# Tuning an antibody Fv against a bacterial EF-hand protein

A tyrosine sits among acidic residues in a loop of our target, an EF-hand domain-containing protein from Gammaproteobacteria. Beside it, helices present more carboxylates mixed with hydrophobic side chains. Every structure and binding outcome here is computed, not measured.

Target: MYRVTLVCKGLNHSVGSKVSNYILEEFKEHRNWHINPQCKWLNNILKFTSETDFDDDGQATLDEFGDCLVACVEDYCDSKITIESVEKVGRGI

Starting Fv: VH: QVQLQESGAELVRPGASVKLSCKASGYTSTLSYMNWVKQRPGQGLEWIGNIRIYYGKTNYNQKFKDKATLTVDKSSNTAYIQLSSPTSEDSAVYYCTRRLYRGFYWGQGTTLTVSA VL: DIQLTQSPALMSASPGEKVTMTCSASSSIDNVYWYQQKPRSSPKPWIYLTSSLISGVPARFSGSGSGTSYSLTISSMEAEDAATYYCQQSSSSPVTFGGGTKLELK

Predicted structure:
């Protein structure tokens, strides 16, 4: 499993909590190849984490998260998504 | 990757209603929008509006709100643009596009010719 | 509406020359996106968020800018780079595009 952690700054503080909820629900309901999705808004930072069997460089997770972000933020303009980490995690060793 | 397949070229008379289609295949989400862009020689690219594929919510560029009607059939992942009362100014290539994090991803385009 | 003005509208370059084209916004925006379009083809994503290259775009391409002034640069022209380049903004609705810069091989 690869755990990818993404950070997004620059969202309007008034919509950050709403955006995090939309993204989390989209991943839980429609993106079941992502395990343990988490999406939190804190200190004007949107932080997303999930685990997959295949995304060893974080680019697929970044694209899927970014696509959700642009779909739900009407005035999306200054939000750059960065990969904070990609960690290889065990399967219960 | 999402693939976009647009309908074929159209030749219509002025005033005849026309409806163009764009089928999305591959993954789509409930949050996904389909955008429509017009390209005329010398006029560049103009964003017409978008529609949420799953729910049918529309957003229009004010310039096109009385010209274009966007609809969707979510069961087939197909979006449509209908042009009312076409004139020669409506002759253009019409693209459906997906707005993704890394930008717009474009279908092949549909050429519409409006001639008497 | 934010107007994007691309300059020059038409330019030529020989193989190996440095190419720079500009995109000026009528008011401040956060980022531009660049698209390459060849004849009889749809636009292709080329540069996103001002300076990030789309996967597969040659490293000779770069983008820069902020506020109202943005540019696309090719460090060394190649024949395959001949195309029309469009800039685009989504900072303010409606989405708008520049008028394009047609780059020809000299």
């Amino acid at each position: 499993m690869y755990r990818v952690t993404l950070v997004c700054k620059g969202l309007n503080h008034s919509v950050g909590s709403k955006v995090s909820n939309y993204i989390l629900e989209e991943f839980k309901e429609h993106r079941n190849w992502h395990i343990n999705p988490q999406c939190k808004w804190l200190n004007n930072i949107l932080k997303f984490t999930s685990e997959t069997d295949f995304d060893d460089d974080g680019q697929a997770t970044l694209d899927e998260f970014g696509d959700c972000l642009v779909a739900c933020v009407e005035d999306y303009c200054d939000s750059k998504i960065t990969i904070e980490s990609v960690e290889k995690v065990g399967r219960g060793i | 990757q999402v693939q976009l397949q647009e309908s074929g070229a159209e030749l219509v008379r002025p005033g005849a209603s026309v409806k163009l289609s764009c089928k999305a295949s591959g993954y789509t989400s409930t949050l996904s929008y389909m955008n429509w862009v017009k390209q005329r020689p010398g006029q560049g690219l103009e964003w017409i509006g978008n529609i949420r594929i799953y729910y049918g919510k529309t957003n229009y560029n004010q310039k096109f709100k009385d010209k274009a009607t966007l609809t969707v059939d979510k069961s087939s992942n197909t979006a449509y643009i209908q042009l009312s009362s076409p004139t020669s100014e409506d002759s253009a290539v019409y693209y459906c596009t997906r707005r993704l994090y890394r930008g717009f991803y474009w279908g092949q385009g549909t050429t519409l010719t409006v001639s008497a | 509406d934010i107007q994007l003005t691309q300059s020059p509208a038409l330019m030529s370059a020989s193989p190996g020359e440095k190419v720079t084209m500009t995109c000026s916004a009528s008011s401040s925006i956060d980022n531009v996106y660049w698209y390459q379009q060849k004849p009889r083809s749809s636009p292709k994503p080329w540069i996103y968020l001002t300076s990030s290259l789309i996967s597969g775009v040659p490293a000779r391409f770069s983008g820069s800018g902020s506020g109202t002034s943005y540019s696309l640069t090719i460090s060394s022209m190649e024949a395959e780079d001949a195309a029309t380049y469009y800039c685009q903004q989504s900072s303010s609705s409606p989405v708008t595009f520049g008028g394009g810069t047609k780059l020809e091989l000299k």

Numbering is sequential along each chain, not by an antibody scheme. Each round modifies the baseline, the best design so far.

## Round 1: heavy-chain L31->V

Heavy-chain L31, in CDR-H1, rests against target E26 and C68. With valine, predicted binding is sharply reduced, and the Fv cannot be placed reliably. The shorter, beta-branched side chain may not reach the helices.

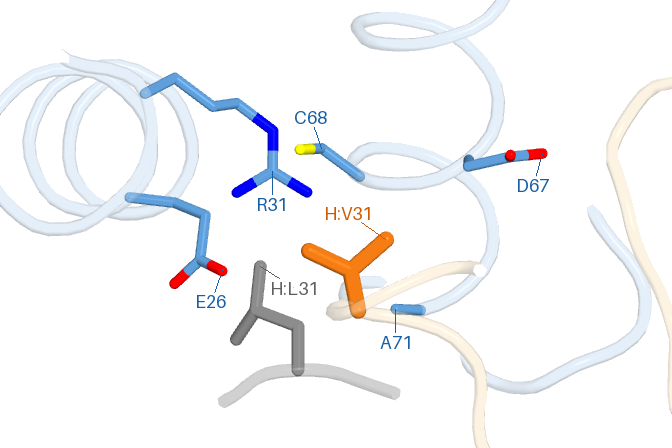
Heavy-chain L31->V, with the old side chain gray, the new one orange, and target residues including E26 and C68 blue. The close-ups each come from a single predicted structure, whose polar contacts are dashed; only those that persist from model to model count as bonds in the text.

## Round 2: heavy-chain R102->Y + light-chain I29->V + D30->N

Heavy-chain R102 hydrogen-bonds to target Q59 and forms a salt bridge with D63. Light-chain I29 makes no consistent contact, while light-chain D30 lies against target C77 and the like-charged D78.

The variant ranks lower. The tyrosine hydrogen-bonds to target Q59 and D63 and touches L62, and the asparagine meets D78. Losing the D63 salt bridge could be the cost, though that change is not isolated.

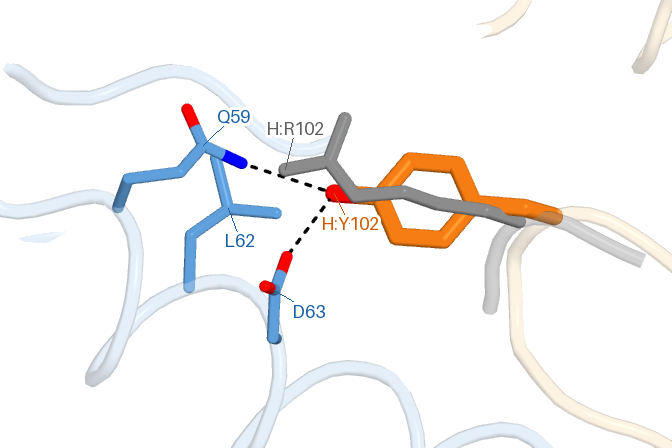
Heavy-chain R102->Y beside target Q59, L62 and D63.

## Round 3: heavy-chain R52->Y + L100->T + light-chain D30->E

Heavy-chain R52 hydrogen-bonds to the target's A71 backbone, heavy-chain L100 contacts target D67, and light-chain D30 adjoins target C77 and D78.

This is a much poorer predicted binder, with no dependable complex. Removing a positive charge facing an acidic surface is one plausible cause.

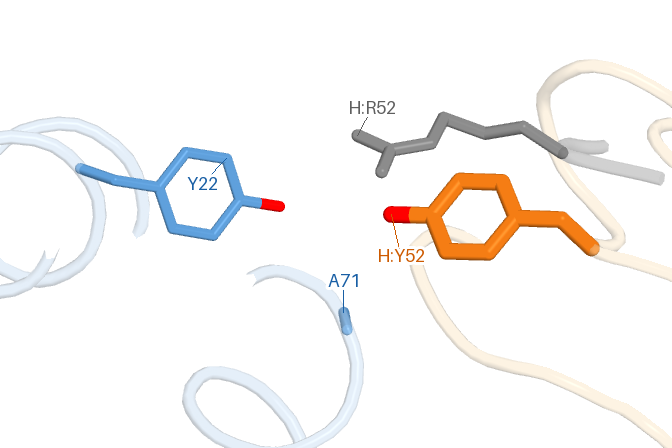
Heavy-chain R52->Y near target Y22 and A71.

## Round 4: heavy-chain Y33->L + L100->W + light-chain Y33->I

Heavy-chain Y33 and L100 lean on target A71 and D67, respectively, and light-chain Y33 grazes target Y76, the loop tyrosine.

The combination is predicted to be strongly deleterious. No convincing binding mode remains, so we cannot separate crowding by tryptophan from loss of the tyrosines.

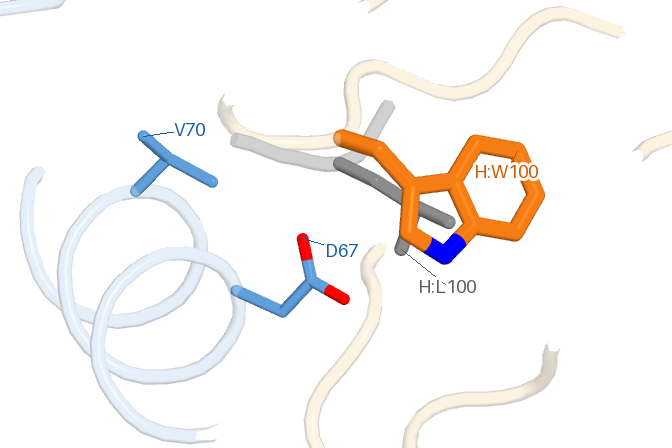
Heavy-chain L100->W beside target D67 and V70.

## Round 5: heavy-chain L31->K + L100->T + light-chain S91->R

Heavy-chain L31 contacts target E26 and C68, heavy-chain L100 meets target D67, and light-chain S91 has no regular partner.

Predicted binding is improved, and this becomes the baseline. The lysine lies along target Y22, A71 and C72, the threonine skims D67 and V70, and the arginine reaches Y76. Heavy-chain R52 also trades its hydrogen bond for a salt bridge with target E74. Lysine's long aliphatic stem may supply reach that valine lacks, but the credit belongs to the set.

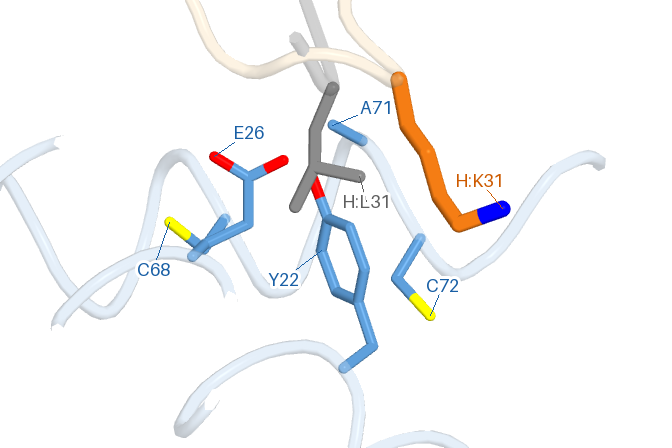
Heavy-chain L31->K among target Y22, E26, C68, A71 and C72.

## Round 6: heavy-chain Y101->W

Heavy-chain Y101, in CDR-H3, nestles against target L62, G66 and I81 and hydrogen-bonds to the I81 backbone.

The substitution ranks far lower. Tryptophan keeps that packing but hydrogen-bonds to target D63 instead, and heavy-chain K31 loses target A71 and C72. The tyrosine hydroxyl probably fixes a geometry that the larger indole cannot reproduce.

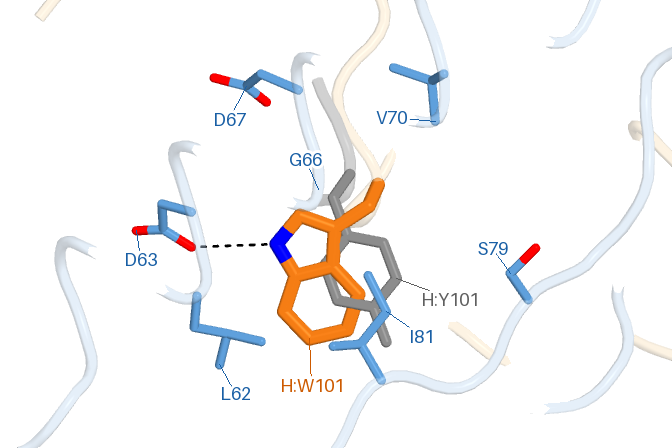
Heavy-chain Y101->W with target L62, D63, G66 and I81.

## Round 7: heavy-chain Y27->I

Heavy-chain Y27 hydrogen-bonds to target E26 and lies against H30 and R31. Isoleucine makes a far poorer predicted binder, whose placement is uncertain. It has neither ring nor hydroxyl, and this polar patch may need both.

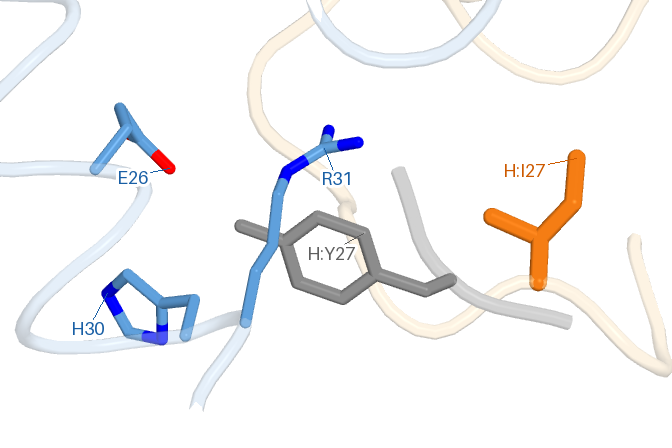
Heavy-chain Y27->I, overlaid on the baseline pose, near target E26, H30 and R31.

## Round 8: heavy-chain R98->Q

Heavy-chain R98, in CDR-H3, forms a salt bridge with target D67 in this baseline. Predicted binding is greatly reduced by glutamine, and no trustworthy complex emerges. Glutamine is polar but shorter and uncharged, which suggests that the ion pair matters.

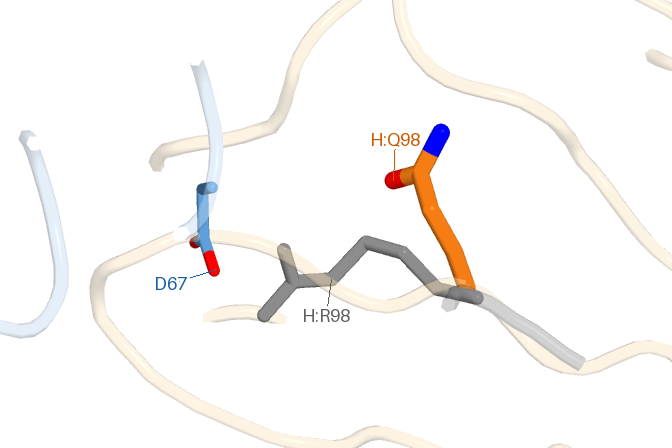
Heavy-chain R98->Q, superimposed on the baseline pose, beside target D67.

## Round 9: heavy-chain Y27->N + R52->M + R99->H

Heavy-chain Y27 engages target E26, H30 and R31, and heavy-chain R52 pairs with target E74. Heavy-chain R99 brushes target V70 and the loop from V73 to C77.

This set ranks much lower and has no settled orientation. Losing the aromatic ring and losing positive charge could each contribute.

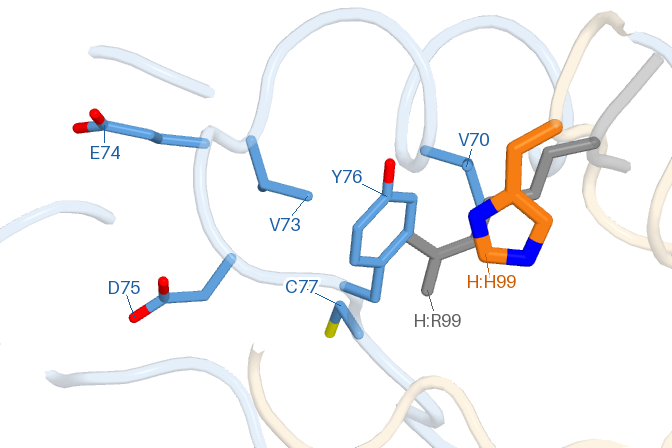
Heavy-chain R99->H beside target V70 and V73 through C77.

## Round 10: heavy-chain T30->V + Y101->A + light-chain N31->I

Heavy-chain T30 hydrogen-bonds to target E26 and touches H30, heavy-chain Y101 covers target L62, G66 and I81, and light-chain N31 just reaches target D78.

Together the substitutions are predicted to be severely deleterious, leaving no reliable interface to inspect. Each removes a hydrogen-bonding group, and alanine presumably also leaves the hydrophobic patch uncovered.

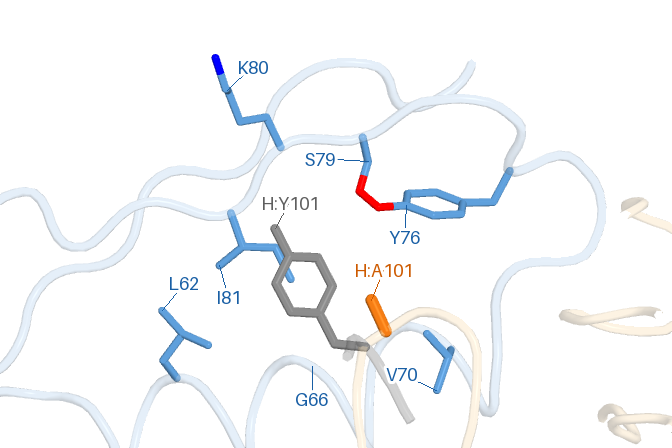
Heavy-chain Y101->A facing target L62, G66 and I81.

## Round 11: heavy-chain Y33->R + Y101->W + light-chain R91->G

Heavy-chain Y33 now only grazes target A71 and E74. Heavy-chain Y101 holds its patch around target I81, and light-chain R91 rests on target Y76.

The result is a poorer predicted binder. The new arginine pairs with target E74 and hydrogen-bonds to the V73 backbone, tryptophan again misses the I81 hydrogen bond, and glycine hardly meets Y76 or D78. The penalty is smaller than for tryptophan alone, perhaps because the added salt bridge partly compensates.

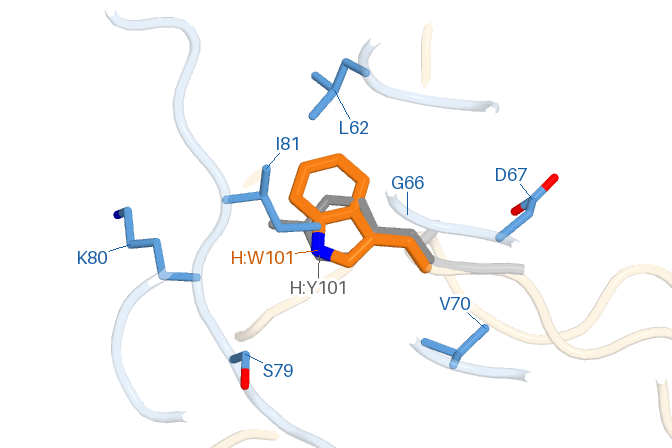
Heavy-chain Y101->W amid target L62, G66, D67 and I81.

## Round 12: heavy-chain S29->P

Heavy-chain S29, in CDR-H1, hydrogen-bonds to target Y22. Proline is predicted to be beneficial and joins the baseline.

Its ring settles against target D67, C68 and A71, while heavy-chain T30 takes over hydrogen bonding to target Y22. The gain likely reflects added nonpolar packing and a stiffer loop.

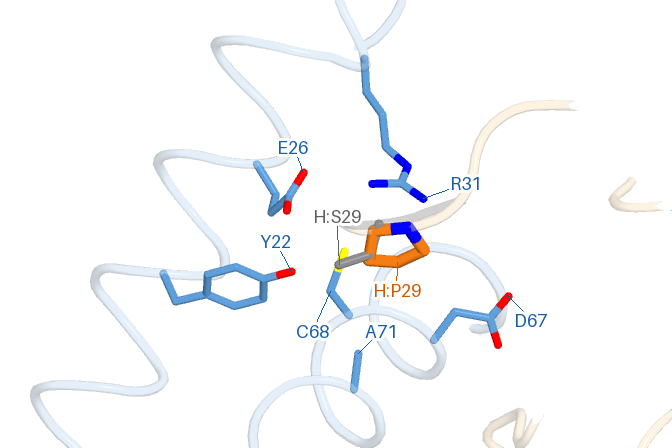
Heavy-chain S29->P with target Y22, D67, C68 and A71.

## Round 13: light-chain D30->N

Light-chain D30 now touches and hydrogen-bonds to target Y76, still close to the negative D78. Predicted binding is essentially unchanged with asparagine, so the baseline stays.

The amide lies against target D78 and gives up Y76. Relief of repulsion may roughly cancel the lost contacts.

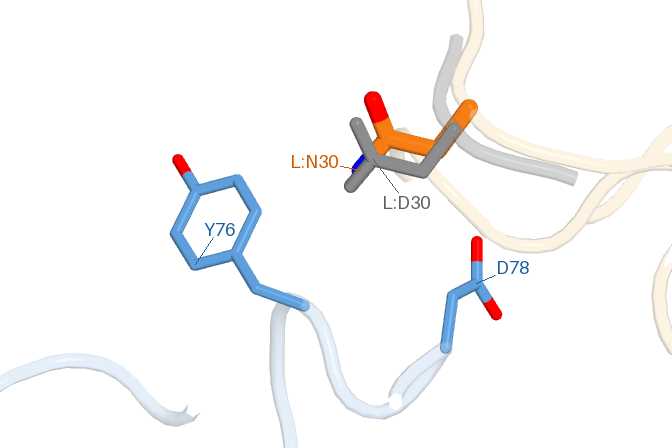
Light-chain D30->N near target Y76 and D78.

## Round 14: heavy-chain P29->G

Heavy-chain P29 sits against target D67, C68 and A71. Glycine ranks far lower, without a credible docked arrangement. It removes the ring and frees the backbone, so either packing or rigidity could explain the preference for proline.

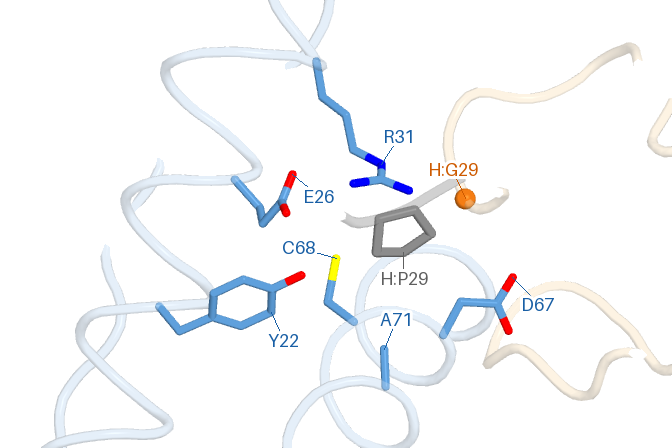
Heavy-chain P29->G, laid onto the baseline pose, near target D67, C68 and A71.

## Round 15: light-chain D30->N + S52->D + R91->S

Light-chain D30 and R91 both contact target Y76, with the aspartate near target D78. Light-chain S52, in CDR-L2, lightly touches target K80.

This is a better predicted binder, and all three substitutions are kept. The new aspartate forms a salt bridge with target K80, the asparagine rests against D78, and the restored serine hydrogen-bonds to D78. Better charge matching seems the likely reason. Since the asparagine is neutral on its own, the gain probably involves one or both of its companions.

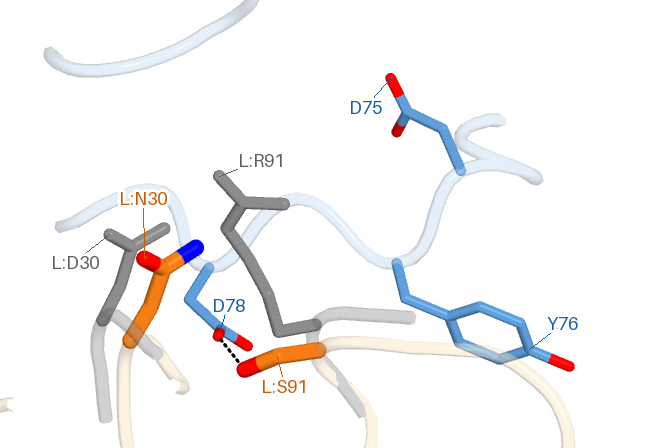
Light-chain D30->N + R91->S beside target D75, Y76 and D78.

## The resulting design

The round 15 design is the best overall and ranks far higher than the start, with a confidently predicted interface. It carries heavy-chain S29->P + L31->K + L100->T and light-chain D30->N + S52->D.

Final Fv: VH: QVQLQESGAELVRPGASVKLSCKASGYTPTKSYMNWVKQRPGQGLEWIGNIRIYYGKTNYNQKFKDKATLTVDKSSNTAYIQLSSPTSEDSAVYYCTRRTYRGFYWGQGTTLTVSA VL: DIQLTQSPALMSASPGEKVTMTCSASSSINNVYWYQQKPRSSPKPWIYLTSDLISGVPARFSGSGSGTSYSLTISSMEAEDAATYYCQQSSSSPVTFGGGTKLELK

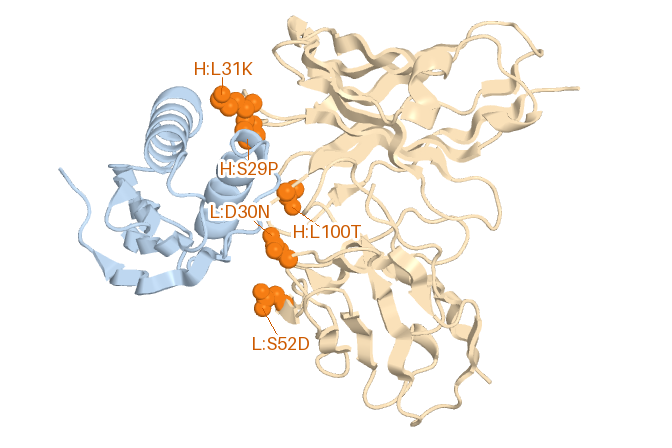
The whole final complex, target pale blue and binder pale orange, with side chains that differ from the start as orange spheres.

## What this target wants

In heavy-chain CDR-H1, the predictions favor close packing against the helices: Y27 by target E26, H30 and R31, a rigid P29 against target C68 and A71, and a long side chain such as K31 along target Y22. Heavy-chain T30 adds hydrogen bonds. In CDR-H3, they favor Y101, whose ring covers the hydrophobic patch while its hydroxyl reaches the target's I81 backbone.

Around these, they favor complementary charge. Heavy-chain R98 opposite target D67 has the most direct support. Heavy-chain R102 at target D63, heavy-chain R52 at target E74 and light-chain D52 at target K80 fit the pattern, although, like heavy-chain T30 and K31, they are tested only in combinations.

For predicted binding, avoid trading the heavy-chain Y27 ring for an aliphatic group, loosening position 29, shortening position 31, neutralizing R98 or enlarging Y101 to tryptophan.